Mutating a nanobody against a cytoplasmic protein from Pseudomonadota

The target, a Pseudomonadota cytoplasmic protein or possibly one domain of it: MNDFDADALKRLVTVTMPFGKHKGTVIADLPGNYLNWFAREGFPPGQIGALLALMHELDHNGLSHLLRPLRGRT

The starting nanobody, numbered sequentially like the target: QVQLVESGGGMVQPGGSLRLSCAASGFVFSLALMSWVRRAPGKGPEWVSTINLYDGIANYADSVKGRFTISRDNAKNTLYLQMNSLKPEDTALYYCAAIDGVRLKLHWGQGTQVTVSS

Predicted structure:
Amino acid sequence: MNDFDADALKRLVTVTMPFGKHKGTVIADLPGNYLNWFAREGFPPGQIGALLALMHELDHNGLSHLLRPLRGRT
Amino acid sequence: QVQLVESGGGMVQPGGSLRLSCAASGFVFSLALMSWVRRAPGKGPEWVSTINLYDGIANYADSVKGRFTISRDNAKNTLYLQMNSLKPEDTALYYCAAIDGVRLKLHWGQGTQVTVSS
Repeated sequence: MNDFDADALKRLVTVTMPFGKHKGTVIADLPGNYLNWFAREGFPPGQIGALLALMHELDHNGLSHLLRPLRGRT
Repeated sequence: QVQLVESGGGMVQPGGSLRLSCAASGFVFSLALMSWVRRAPGKGPEWVSTINLYDGIANYADSVKGRFTISRDNAKNTLYLQMNSLKPEDTALYYCAAIDGVRLKLHWGQGTQVTVSS
């Protein structure tokens, strides 16, 4: 457990994919099949990989709605 | 080690109320998005409600708005779900779920059964 950023979870709904065919798409908006591809082939190292892995787990379980309070929606 | 232990489930008649609790340990509770998720027989997981770690703002699935209230007590590391005006379609296994802001991981409990039947 290293440095904590108070806005770390907001990165799921603000950070965009930095490469690949979905470059520029917010992580939380990535298609499930793209996330599944990373799960099979391996997530990248670093923070982007951690965000993708978390997003994959949420999407795989049909739980993307858990992020709704971070998006400011009801 | 992370633990999420749900309690408060049971059998209740339609129109009744139940209060679920989720005791959490092993992660920084005040820095987690806390949610209730339910799984009805033969169905996949259904999101019920999430409460924000920052200001306590809550969001609800349309099917439970006005009937269910999520709350958290950071001093007791406990998440709650007050369920009023219960309906048969609310019958499900109710899970506590935490999106851990430190680890960037999803944690689950084992669930507590809620059965709404005449």

All structures and outcomes here are computed, so each statement about binding is a prediction from a modeled interface rather than a measurement.

1. What does L33N+L106F do to the starting nanobody? Computed binding goes down, and the starting design remains the incumbent. Its L33, in CDR1, rests on target L9 and L70, while its L106, in CDR3, lies against target E57 and L58. The candidate cannot be placed reliably on the target. A polar asparagine may suit those leucines poorly, or phenylalanine may be too bulky, but the effects cannot be separated.

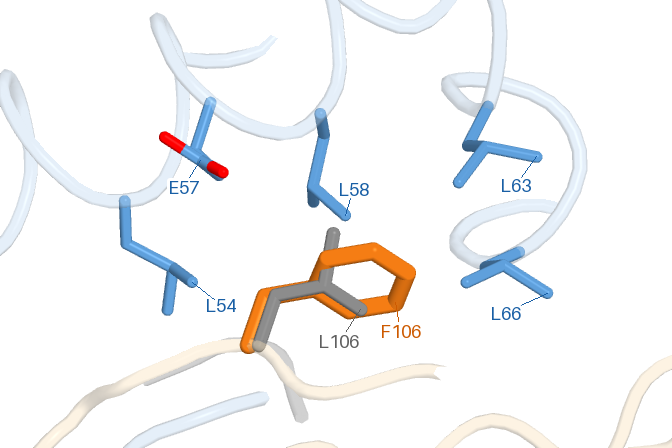
L106F near target E57, L58 and L63, with the old side chain gray, the new one orange and target residues blue. Here and below, any dashes link polar atoms that lie close in one sampled model; the description keeps to bonds found in a majority of the models.

2. How does G101I+V102I fare in CDR3? It comes out behind in the prediction. Binder G101 only grazes target F4, A8 and L9, and binder V102 leans on F4. Isoleucines offer more hydrophobic surface, but the model finds no dependable arrangement for them. Replacing glycine with a branched residue may crowd the site or restrict the loop.

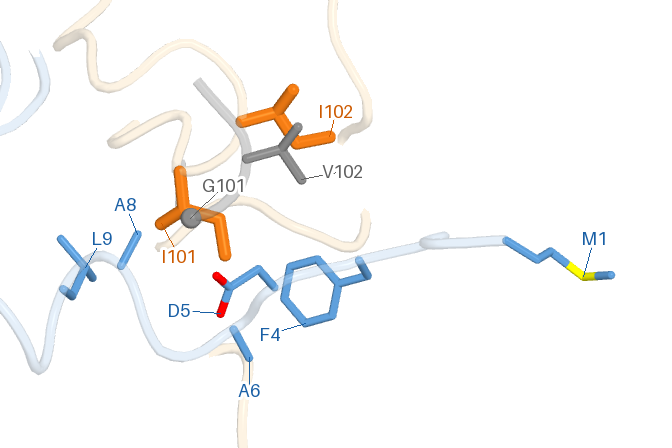
G101I+V102I beside target F4, A8 and L9.

3. Which way does S35T+G101S move computed binding? Up, and this candidate becomes the incumbent. Binder S101 settles against target L9, which glycine only brushed, while T35 in CDR1 keeps little of serine's contact with target L66. The nanobody shifts, bringing its W47 onto target L63 and its T50 from target P69 to L66, and drawing its L33 off target L9 and L70. A small side chain at 101 plausibly fills a gap, although neither mutation is tested alone here.

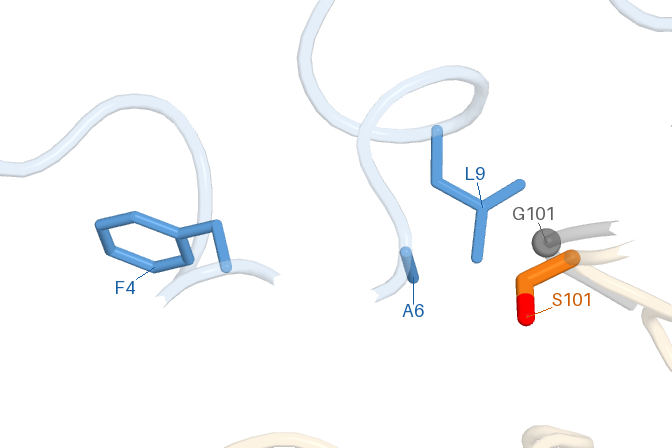
G101S with target F4, A6 and L9.

4. What follows from L31G+T35S+L53P? The candidate falls behind in the prediction. Binder positions 31 in CDR1 and 53 in CDR2 have no lasting target contact before or after. The restored S35 regains target L66, and the nanobody moves, gaining some leucine contacts while its W47 leaves target L63. These exchanges do not explain the loss; glycine and proline may instead alter the loops' shapes.

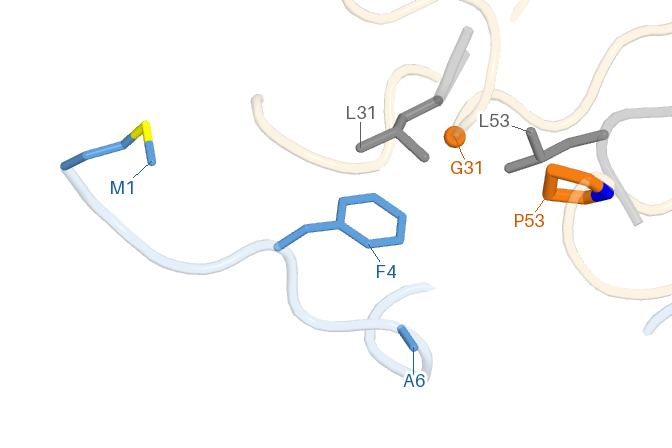
L31G+L53P, shown with target M1, F4 and A6.

5. What happens with L104W in CDR3? Computed binding drops, so leucine stays. Binder L104 sits against target A8 and L54. Tryptophan keeps A8 and reaches target R11, Q47, A50 and L51, but gives up L54, and binder I99 loses target L58. The large ring seems to spread its contacts at the expense of well-fitted leucine packing.

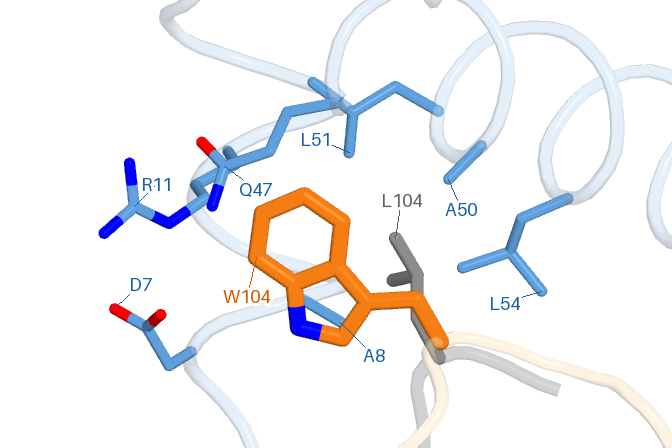
L104W among target A8, R11, Q47, A50, L51 and L54.

6. Where does T35S+Y54F+K105R stand against the incumbent? It comes out behind in the prediction. Binder Y54, in CDR2, lies against target F4, L9 and L70, whereas phenylalanine, lacking only the hydroxyl, holds no stable contact. Binder position 35 just skims target L66 either way. R105 in CDR3 forms a salt bridge with target E57, where lysine merely brushed target L54, but this apparently cannot offset the other changes.

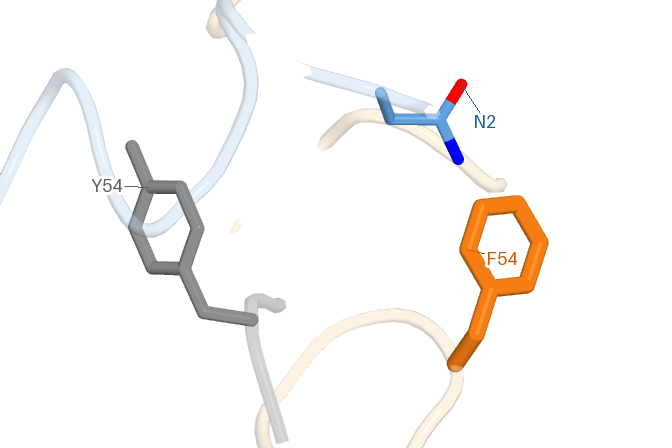
Y54F with target N2, the old binder laid onto the new pose.

7. How does the prediction respond to L31N+N59A+S101A? Computed binding rises, and all three mutations carry forward. Binder positions 31 and 59 previously had no persistent contact; now N31 meets target F4, and A59, in CDR2, meets target P69 and T74. Binder A101 keeps target L9 and adds F4, and a shift sets binder L33 against target L66 and L70. Small nonpolar alanines plausibly suit these surfaces, but the credit belongs to the set.

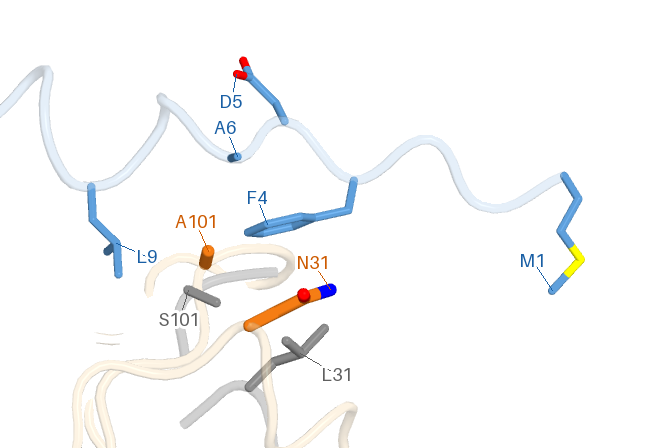
S101A+L31N near target F4, A6 and L9.

8. What is the effect of N31G+I99M+K105L? Computed binding goes down sharply. In the incumbent, N31 touches target F4, K105 grazes target L54, and I99 in CDR3 nestles among target L9, L58 and L66. The candidate yields no trustworthy pose, so its contacts are unknown. Flexible methionine may fit this leucine cluster less well than branched isoleucine, though the other mutations could also be responsible.

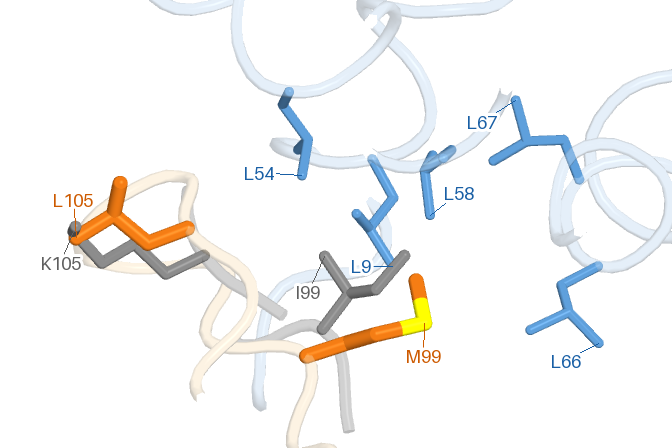
I99M+K105L with target L9, L54, L58 and L66.

9. How does L33F do on its own? It lands far behind in the prediction. Binder L33 contacts target L66 and L70; phenylalanine keeps L66 but trades L70 for target L9. The nanobody repositions, its W47 losing target R68 and its T50 losing a hydrogen bond to the backbone of target L66. Both side chains are hydrophobic, so the ring's size and shape are the likely trouble.

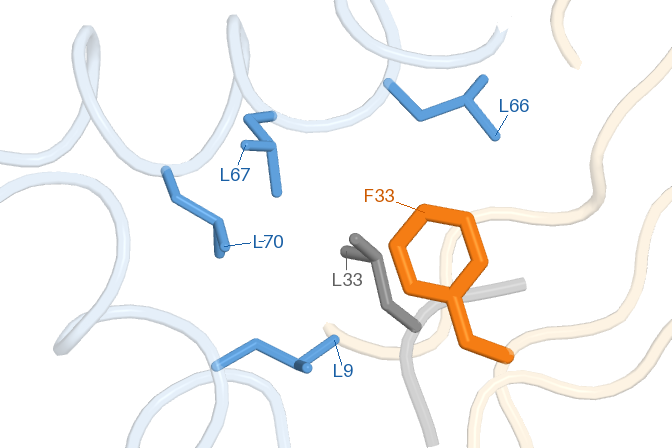
L33F beside target L9, L66, L67 and L70.

10. What about T35S alone? Computed binding goes up, making this the new incumbent. Both threonine and serine contact target L66, and the differences appear elsewhere: binder L104 gains target F4 and L9, binder Y54 gains target D7, and binder N31 and A101 release F4. Removing a methyl group may let the interface settle. This mutation also appears in candidates 4 and 6, where its companions or the different background may mask a benefit.

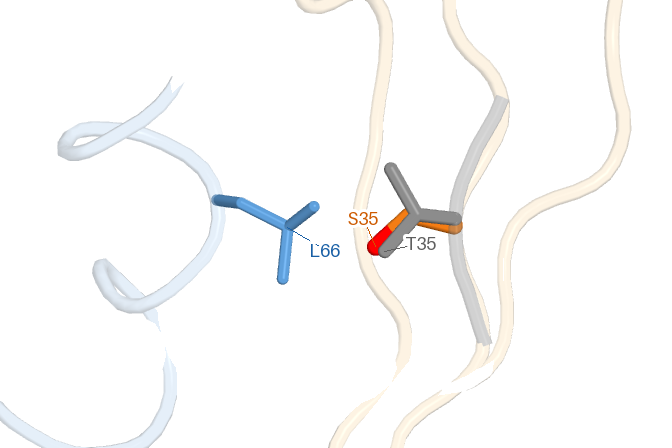
T35S next to target L66.

11. Does N52D in CDR2 send computed binding up or down? It goes down, and asparagine is kept. Binder N52 rests on target P69 and hydrogen-bonds to its backbone, while aspartate scarcely reaches it. The two are similar in size, but aspartate lacks the amide that can donate to a backbone carbonyl, which probably accounts for the loss. Binder A59 and Y60 also let go of target T74.

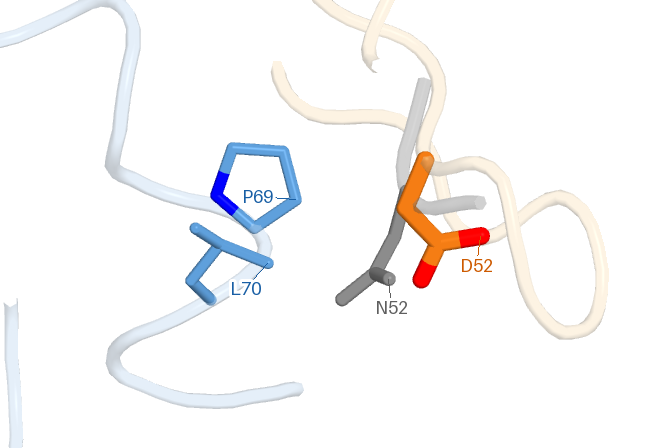
N52D by target P69 and L70.

12. What does S35L bring? A large fall in computed binding. Binder S35 fits against target L66, yet the bigger leucine makes only glancing contact with target L63 and L66. The nanobody shifts, taking its L33 off target L66 and L70 and its W47 off target R68. Together with candidate 10, this suggests little room at position 35, with serine preferred to both larger residues.

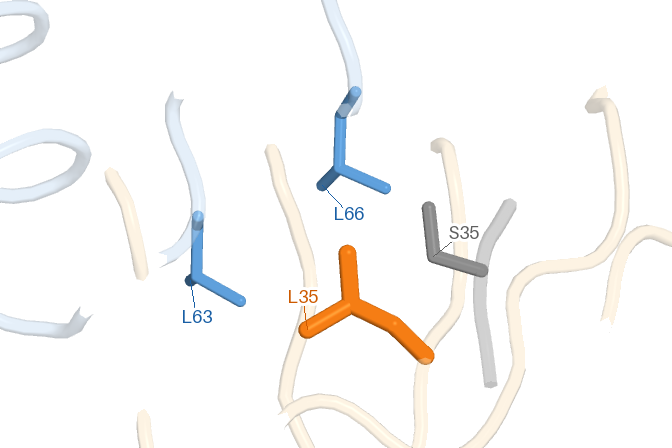
S35L with target L63 and L66.

13. How does A58G+L104V compare with the incumbent? It comes out far behind in the prediction, with no reliable placement on the target. Binder A58, in CDR2, hardly touches target T74, but binder L104 is surrounded by target F4, A8, L9, A50, L51 and L54. Valine may be too short for that hydrophobic pocket, although added flexibility from glycine could contribute.

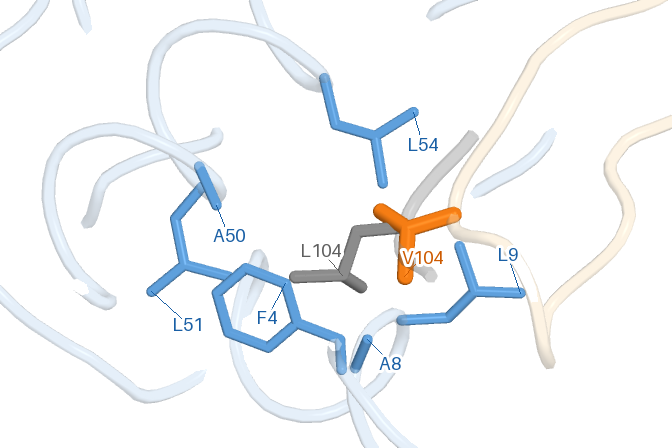
L104V among target F4, A8, L9, A50, L51 and L54.

14. What results from A58T+A59N+A101G? Computed binding falls steeply. Binder T58 loses alanine's faint contact with target T74. Binder A59 sits against target R68, P69 and T74, whereas asparagine only brushes the first two. Binder A101 contacts target A6 and L9, whereas glycine just skims that region. Binder Y60 also loses its backbone hydrogen bond to target R68, so the interface appears to loosen in separate places.

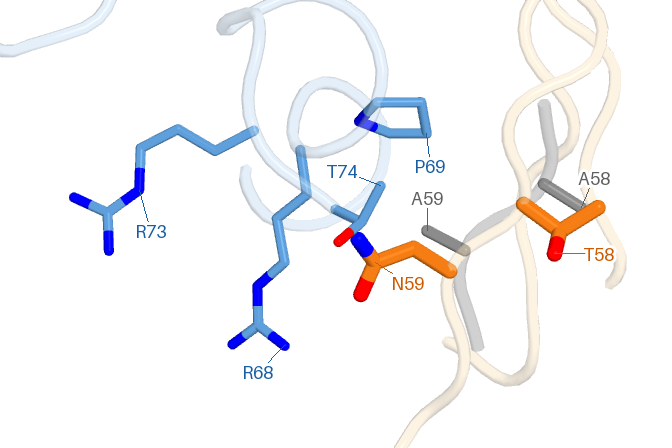
A59N+A58T near target R68, P69, R73 and T74.

15. Where does L33E+Y54F+A58P end up? Far behind in the prediction. Binder L33 lies among target L9, L66 and L70, and binder Y54 contacts target A6, D7, K10 and L70 while hydrogen-bonding to the A6 backbone. No credible pose emerges for the candidate. A charge among leucines, a missing hydroxyl and a proline-constrained backbone are all possible causes.

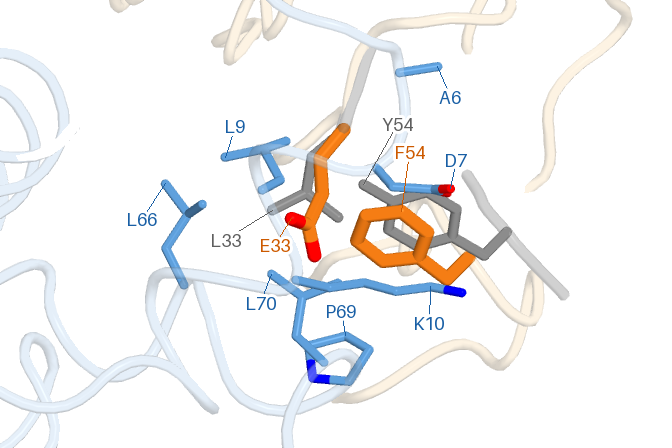
Y54F+L33E with target A6, D7, L9, K10, L66 and L70, the candidate laid onto the earlier design's pose.

16. What does A59N+A101G do when A58 is left alone? Computed binding goes down by a wide margin, and the incumbent stands. Binder N59 retains only a light touch on target P69, and G101 exchanges alanine's fit against target A6 and L9 for marginal contacts. Hydrogen bonds from binder T50 to target L66 and from binder Y60 to target R68 disappear. A large loss like that of candidate 14 therefore needs no A58T, though the two alanines' shares remain unresolved.

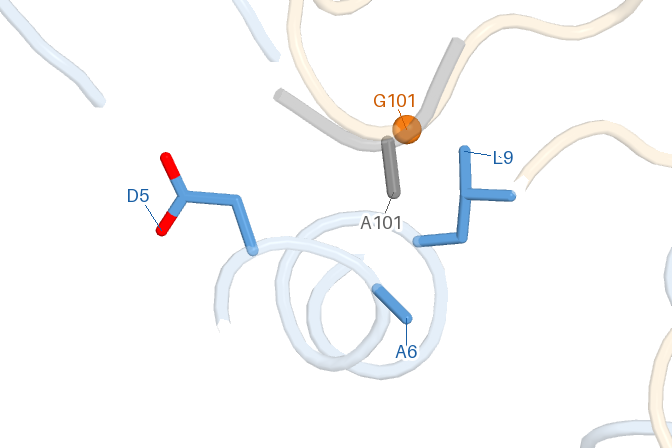
A101G beside target D5, A6 and L9.

The best design overall is candidate 10: QVQLVESGGGMVQPGGSLRLSCAASGFVFSNALMSWVRRAPGKGPEWVSTINLYDGIAAYADSVKGRFTISRDNAKNTLYLQMNSLKPEDTALYYCAAIDAVRLKLHWGQGTQVTVSS

It differs from the start by L31N+N59A+G101A, position 35 having returned to serine. It comes out far ahead of the start in the prediction, with moderate confidence in its modeled interface.

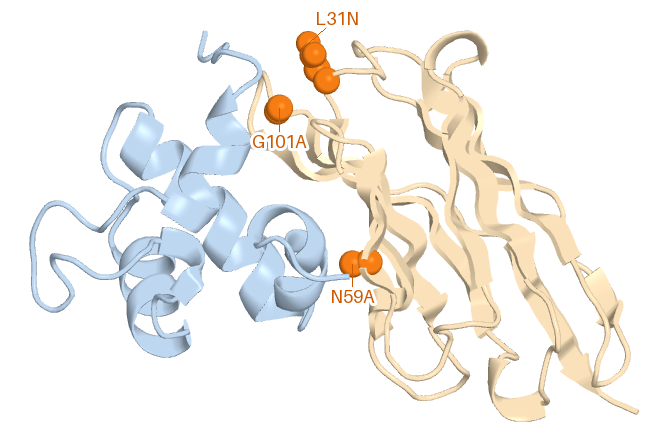
The whole final complex, target pale blue and binder pale orange, with the side chains from L31N+N59A+G101A as orange spheres.

The predictions favor a binder that covers this target's leucine-rich helices with medium-sized aliphatic side chains: L33 against target L9, L66 and L70, I99 against target L9, L54, L58 and L66, and L104 in the pocket lined by target F4, A8, L51 and L54. Binder framework residues V37, W47 and W108 extend the cover around target L63 and L66. Close approaches favor small binder residues, namely serine at 35 and, judged together, alanines at 59 and 101.

Around this core, the favored design hydrogen-bonds its T50, N52 and Y54 to the target backbone at L66, P69 and A6, respectively. Backbone bonds from binder Y60 and V102, and a salt bridge from binder R103 to target D3, are also modeled but not separately tested.

The predictions disfavor aromatic bulk at binder positions 33 and 104, larger residues at 35 and aspartate at 52. Less certainly, since they appear only in combinations, they also disfavor polar residues at 33, phenylalanine at 54, methionine at 99, isoleucine at 101 and valine at 104.